Binder substitutions at the surface of a phage protein

The target was a phage protein from Bacilli, possibly a single domain of it.

Target sequence: MAKLLSVRDWDFNNIGNVFELDEVTPVFEQEHRADENGEIIKDREGKPRNFATDRIIGQNYSVTILDGKFKKKSTQIKILDPKALITNDDIMKKDSVKVTFVNLECSMQGNPMYYRAEKIEFV

Starting minibinder, 66 residues: NAFLDSLREADLNEEQRFLWYIAKEFNRQASKLAAGPMTPADRILYDYYRERLDKYVAELRAALAQ

Modelled complex:
């Protein structure tokens, strides 16, 4: 007799509601570029290569998870708003910065996990 | 990059911080490519990041001199 186990015991979308903020870094827009012959520059697999531009389109907030299965693990939560609401210097000066995120979601499952949110809020 | 690593965010004004972050990103990308074997496409990308890194380092140095 075979027993089928198809239900995940853990949901990686549940990393909590309150986080310790560790760092903020810019998100740069990516683009494709053409060579001197006008052909899109490709990688080894024939896919267009991404070139980072000098245009900031968002901010990555590096946080420490404070509760649950992933407690003490770190992740990045991307917000597509170029304006950083806090500097890394301010984070260091305040000793501890607690934050929440509006509409926090796992944007792509993988290794690593990718997270995004609409807005950051300070506790 | 020793020059970029010598700077602190607290000592930079808004324009200087912007240039510093851009330069650090291009340095990070170039360093990642240089850490392993490069295909011809990798070398094109590396040269792109090196050129832009040099540009933004020069602009940052000019901004710091004022």
């Amino acid at each position: 007799m075979a027993k089928l186990l198809s239900v995940r015991d853990w949901d990686f979308n549940n990393i909590g509601n309150v986080f310790e903020l560790d760092e903020v870094t810019p998100v740069f827009e990516q683009e494709h570029r053409a060579d001197e012959n006008g052909e899109i520059i490709k990688d080894r697999e024939g896919k267009p290569r991404n070139f980072a531009t000098d245009r900031i389109i968002g901010q990555n907030y590096s946080v420490t998870i404070l509760d649950g299965k992933f407690k003490k693990k770190s992740t990045q939560i991307k917000i597509l708003d170029p304006k950083a609401l806090i500097t890394n210097d301010d984070i260091m000066k305040k000793d501890s910065v607690k934050v929440t995120f509006v509409n926090l979601e796992c944007s792509m499952q993988g290794n690593p996990m990718y997270y995004r949110a609409e807005k950051i809020e300070f506790v | 990059n020793a020059f970029l690593d010598s700077l602190r965010e607290a000592d930079l004004n808004e324009e200087q911080r912007f240039l510093w972050y851009i330069a650090k990103e291009f340095n990070r990308q170039a360093s990642k490519l240089a850490a392993g074997p490069m295909t011809p496409a990798d070398r094109i990308l590396y040269d792109y990041y090196r050129e832009r890194l040099d540009k933004y380092v020069a602009e940052l140095r000019a901004a710091l001199a004022q």

The site consisted mostly of loops. On the target, the strand residues Pro26 and Phe28 offered nonpolar surface, a long loop carried Arg44, Arg49, Phe51, Ala52 and Asp54, and a helix presented Asn88 and Asp89. The binder faced this site chiefly with its second and third helices.

All structures and outcomes were computed rather than measured, each effect reflecting how a structure prediction model rated the interface. Every trial was compared with the parent sequence, the best design up to that point. Residues belong to the binder unless assigned to the target.

1. The substitutions p.Glu9Trp/p.Glu25Leu/p.Leu45Tyr touched three regions. Glu9, in a loop, had hydrogen-bonded to the backbone of target Asn88 and Asp89. Glu25, in helix 2, had rested on target Phe28, and Leu45, in helix 3, on target Arg49 and Phe51. The variant ranked far worse and could not be placed reliably on the target. Lost hydrogen bonds or added bulk may have contributed, but the effects were inseparable.

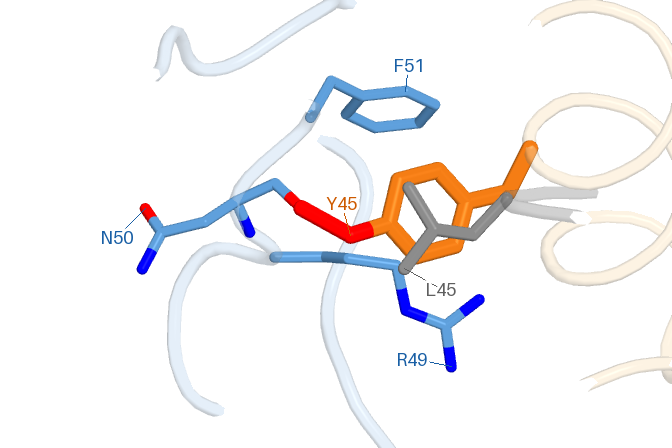
The substitution p.Leu45Tyr beside target Arg49, Asn50 and Phe51, with the old side chain gray, the new one orange and target residues blue. In every panel, a dashed line is a polar contact in that particular model; the description keeps to bonds found in a majority of the models.

2. In p.Phe26Ser/p.Ala41Arg/p.Tyr48Glu, two aromatic residues were among those replaced. Phe26 of helix 2 had lain against target Thr53 and Asp54. In helix 3, Ala41 had grazed target Lys42 and Arg49, while Tyr48 had contacted target Arg33 and Phe51 and hydrogen-bonded to the backbone of target Ala52. Predicted binding was far weaker, with no dependable arrangement of the complex. Removing both rings probably cost considerable packing surface.

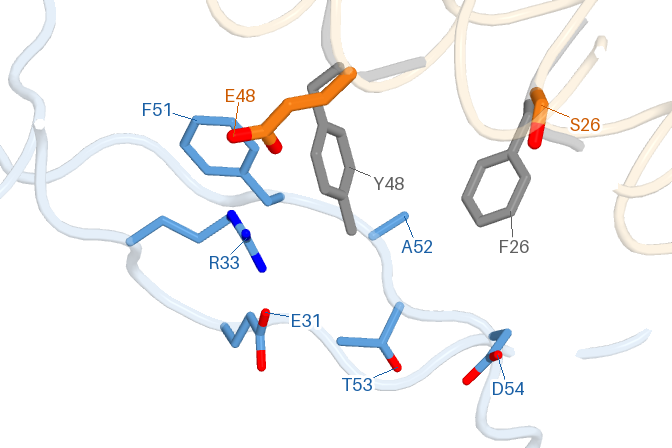
The substitutions p.Phe26Ser/p.Tyr48Glu overlaid on the parent pose, with target Arg33, Phe51, Ala52, Thr53 and Asp54.

3. The pair p.Leu45Lys/p.Tyr49Leu lay within helix 3, where Leu45 had met target Arg49 and Phe51, and Tyr49 had touched target Ala52 and hydrogen-bonded to its backbone. This variant ranked far worse, and its position was uncertain. Lysine may have been repelled by target Arg49, and a leucine side chain could not supply tyrosine's hydrogen bond.

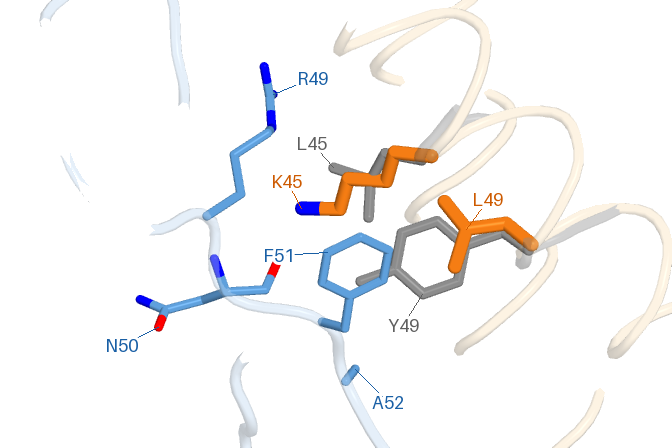
The substitutions p.Leu45Lys/p.Tyr49Leu overlaid on the parent pose, with target Arg49, Asn50, Phe51 and Ala52.

4. Within helix 2, p.Glu25Val/p.Leu33Glu replaced the glutamate lying on target Phe28 and a leucine that only brushed target Arg49. The design was predicted to bind far more weakly, and no clear binding mode emerged. Valine, short and branched near the backbone, may have served position 25 poorly, although this trial did not isolate it.

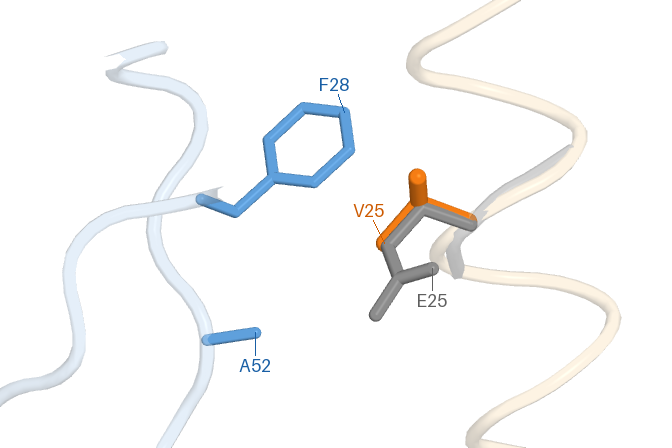
The substitution p.Glu25Val overlaid on the parent pose, with target Phe28 and Ala52.

5. The single substitution p.Tyr21Leu changed a helix 2 residue that had packed against target Pro26 and hydrogen-bonded to target Asn88. It ranked better and became the parent sequence. Leu21 kept the proline contact without the hydrogen bond, while Glu9 shifted its packing from target Asn88 to target Thr87. A compact aliphatic group apparently sufficed against the nonpolar proline ring.

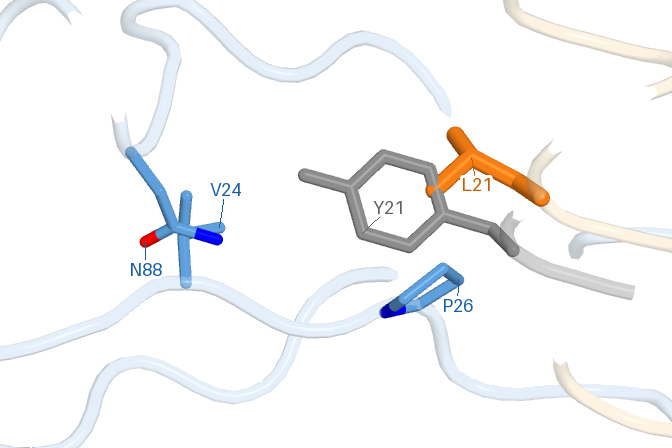
The substitution p.Tyr21Leu with target Val24, Pro26 and Asn88.

6. This trial combined p.Glu25Gln/p.Asp42Asn/p.Leu45Arg. Asp42 of helix 3 had formed salt bridges with target Arg44 and Arg49, Glu25 had contacted target Phe28, and Leu45 had contacted target Arg49 and Phe51. The combination ranked far worse and yielded no trustworthy complex. Removing an acid and adding a base beside two target arginines was plausibly unfavorable.

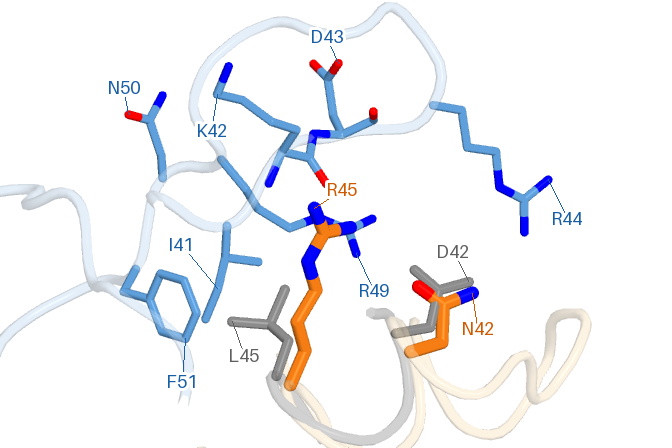
The substitutions p.Asp42Asn/p.Leu45Arg overlaid on the parent pose, with target residues including Arg44, Arg49 and Phe51.

7. With p.Glu25Asp, the side chain resting on target Phe28 lost one methylene group and kept its charge. Binding was predicted to be far weaker, and the binder's placement became unreliable. Negative charge alone was thus insufficient, and glutamate had probably been useful for its reach toward the aromatic ring. Aspartate's lower helix propensity may also have mattered.

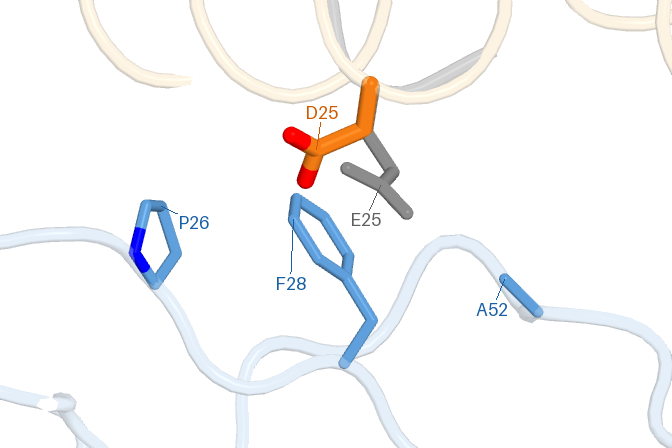
The substitution p.Glu25Asp overlaid on the parent pose, with target Pro26, Phe28 and Ala52.

8. Two acids entered helix 3 through p.Tyr48Glu/p.Arg52Asp. Tyr48 had engaged target Arg33, Phe51 and the Ala52 backbone, and Arg52 had formed a salt bridge with target Asp54. The result ranked far worse, without a credible docked arrangement. Loss of the ring, repulsion from target Asp54, or both could have been responsible.

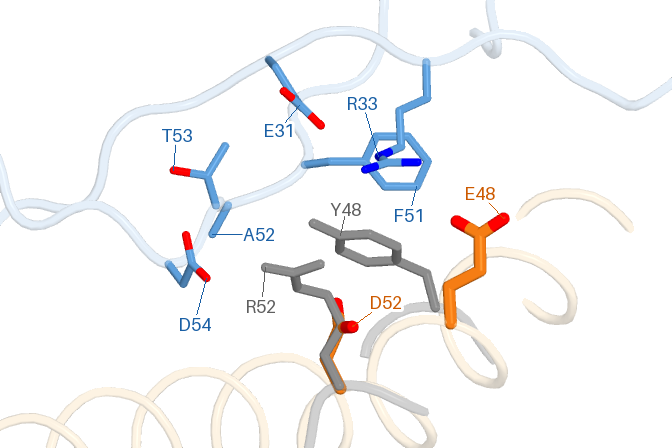
The substitutions p.Tyr48Glu/p.Arg52Asp overlaid on the parent pose, with target Arg33, Phe51, Ala52 and Asp54.

9. Before p.Glu9His/p.Ala41Glu, Glu9 had touched target Thr87 and sat near the like charge of target Asp89, while Ala41 had only skimmed target Ile41, Lys42 and Arg49. The ranking was essentially unchanged, so the parent sequence was retained. His9 still touched target Thr87, and Glu41 made a backbone hydrogen bond with target Arg49, but Ala10 lost one with target Asp89. The gain and loss may have offset each other.

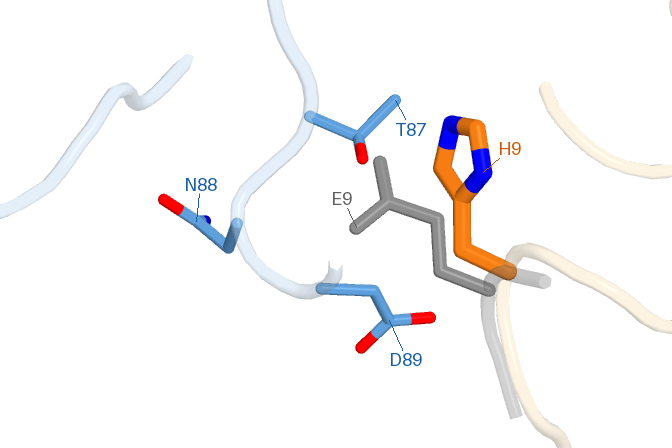
The substitution p.Glu9His with target Thr87, Asn88 and Asp89.

10. The substitutions p.Phe26Asp/p.Tyr48Trp replaced the phenylalanine covering target Ala52, Thr53 and Asp54 and the tyrosine engaging target Arg33, Phe51 and Ala52. The variant was predicted to bind far more weakly and had no well-defined position. An acid near target Asp54 may have been repelled, and the larger indole may not have fitted.

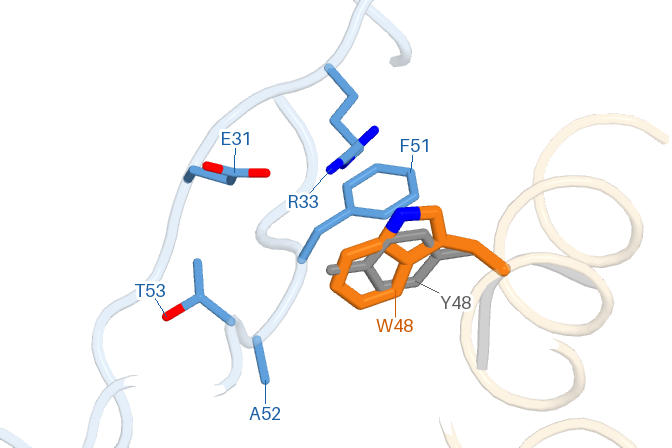
The substitution p.Tyr48Trp overlaid on the parent pose, with target Glu31, Arg33, Phe51, Ala52 and Thr53.

11. A charge reversal, p.Glu9Lys, was made at the loop residue that lay against target Thr87 and close to target Asp89. It ranked far worse. Lys9 kept the threonine contact but formed no salt bridge with target Asp89, and Ala10 lost its backbone hydrogen bond to that residue. The same bond had disappeared without net penalty in trial 9, so the contacts did not explain the size of the drop.

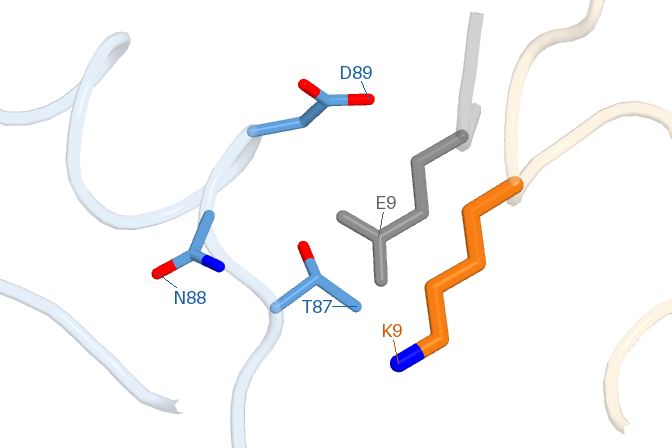
The substitution p.Glu9Lys with target Thr87, Asn88 and Asp89.

12. In p.Gln29Glu/p.Leu45Gln, Gln29 of helix 2 had lacked any persistent target contact, whereas Leu45 had leaned on target Arg49 and Phe51. The variant was predicted to bind more tightly, and both substitutions entered the parent sequence. Gln45 preserved the packing and added hydrogen bonds to target Arg49 and the backbone of target Asn50, while Glu29 made no steady contact. Elsewhere, Glu9 hydrogen-bonded to the backbone of target Asn88, Ala10 packed against target Asp89, and Arg52 lost its salt bridge to target Asp54. The neutral amide seemed suited to this partly polar loop, although neither substitution was tested alone.

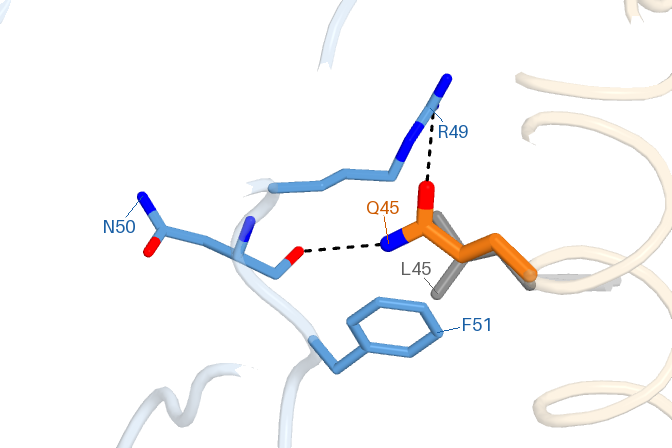
The substitution p.Leu45Gln with target Arg49, Asn50 and Phe51.

13. The pair p.Gln45Met/p.Tyr56Glu changed the glutamine bonded to target Arg49 and Asn50, and a helix 3 tyrosine that had packed against and hydrogen-bonded to target Asp54. It ranked far worse, leaving the geometry of the complex in doubt. Methionine lacked the amide's hydrogen-bonding groups and glutamate would have faced another acid, so either may have contributed.

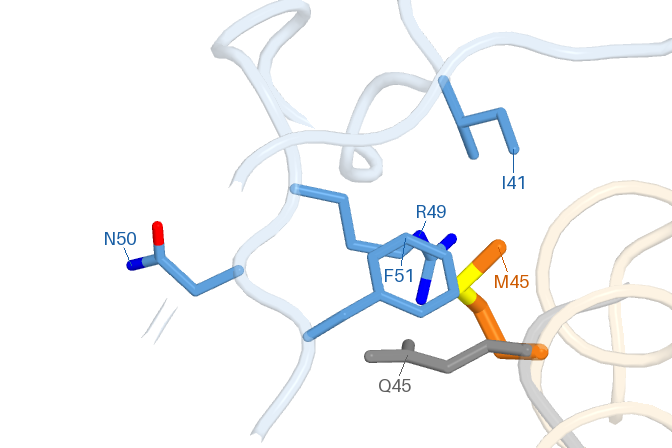
The substitution p.Gln45Met overlaid on the parent pose, with target Ile41, Arg49, Asn50 and Phe51.

14. This trial introduced p.Phe18Thr/p.Glu25Met/p.Asp54Glu. In helix 2, Phe18 had rested on target Ile56 and Glu25 on target Phe28. The binder's own Asp54, in helix 3, had made no lasting target contact. The variant ranked better, and all three substitutions were carried forward. Met25 reached both target Phe28 and Ala52, Thr18 scarcely met target Ile56, and Glu54 remained unengaged. Ile22 gained packing against target Phe28, Phe26 lost contact with target Ala52, and Arg52 no longer sat near the like charge of target Arg33. A long, flexible, nonpolar side chain plausibly suited target Phe28, but methionine's share of the gain was not isolated.

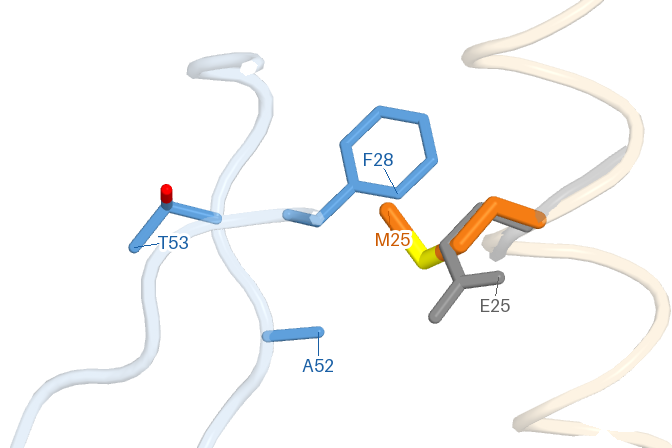
The substitution p.Glu25Met with target Phe28, Ala52 and Thr53.

15. Two basic residues were introduced by p.Glu15Arg/p.Tyr56Lys. Glu15 of helix 2 had had no regular target partner, and Tyr56 had packed against and hydrogen-bonded to target Asp54. Predicted binding stayed about the same, and the parent sequence was kept. Lys56 formed a salt bridge with target Asp54, Arg15 found no partner, and Arg52 again approached target Arg33. The ion pair may have stood in for the tyrosine's contacts.

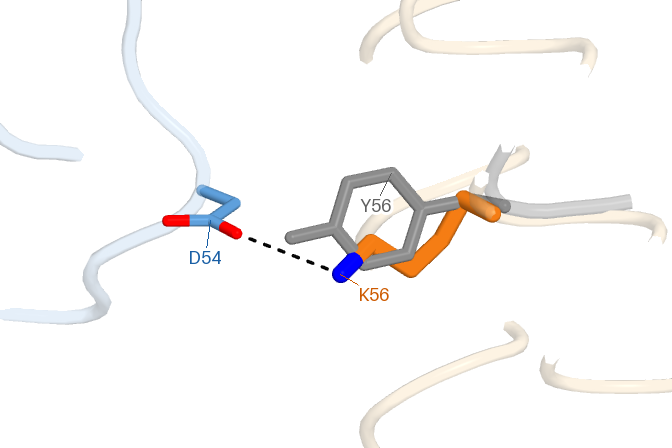
The substitution p.Tyr56Lys with target Asp54.

16. The substitution p.Asp42Trp replaced the acid bridging target Arg44 and Arg49. It ranked worse. Trp42 only grazed target Arg49, and other helix 3 contacts disappeared: the Gln45 hydrogen bond to the backbone of target Asn50, Tyr48 packing against target Phe51, and Tyr49 packing against target Ala52. The salt bridges had probably helped seat the helix along the loop.

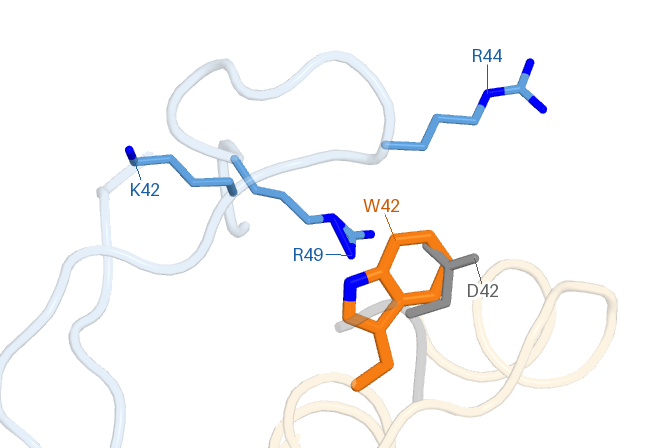
The substitution p.Asp42Trp with target Lys42, Arg44 and Arg49.

17. In p.Met25Val, one nonpolar residue replaced another that had spanned target Phe28 and Ala52. The variant was predicted to bind far more weakly and could not be positioned with confidence. Together with trial 7, this suggested that position 25 depended on reach, and perhaps helix propensity, since neither hydrophobicity nor charge was enough.

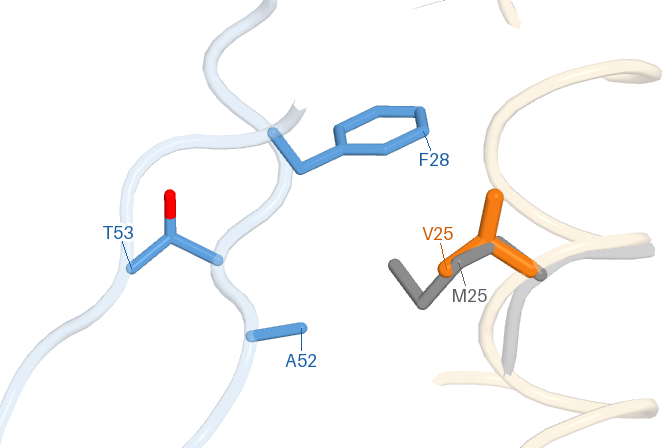
The substitution p.Met25Val with target Phe28, Ala52 and Thr53.

The best design overall came from trial 14 and carried p.Phe18Thr/p.Tyr21Leu/p.Glu25Met/p.Gln29Glu/p.Leu45Gln/p.Asp54Glu. It ranked far better than the start, and its interface was predicted with confidence.

Final sequence: NAFLDSLREADLNEEQRTLWLIAKMFNREASKLAAGPMTPADRIQYDYYRERLEKYVAELRAALAQ

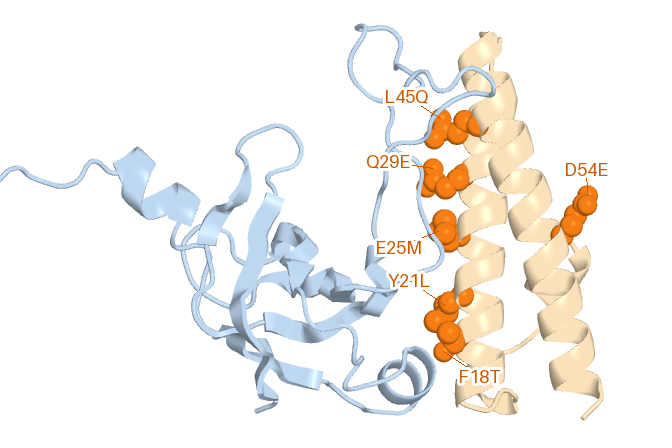
The whole final complex, with the target pale blue, the binder pale orange and side chains that differ from the start as orange spheres.

On helix 2, the predictions favored a nonpolar face: Leu21 on target Pro26, Ile22 and Met25 on target Phe28, and Phe26 over target Thr53 and Asp54. On helix 3, they favored an acid at position 42 for target Arg44 and Arg49, a neutral amide at 45 for target Arg49 and Asn50, and tyrosines at 48 and 49 against target Arg33, Phe51 and Ala52. Target Asp54 was met by Arg52 and a hydrogen-bond donor at 56, either tyrosine or lysine, while Glu9 held the backbone of target Asn88 and Asp89.

The predictions argued most directly against short side chains at 25, lysine at 9 and tryptophan in place of the acid at 42. With less certainty, because the substitutions came in combination, they also disfavored basic residues at 45, acids facing target Asp54, and loss of the aromatic rings at 26, 48 and 49.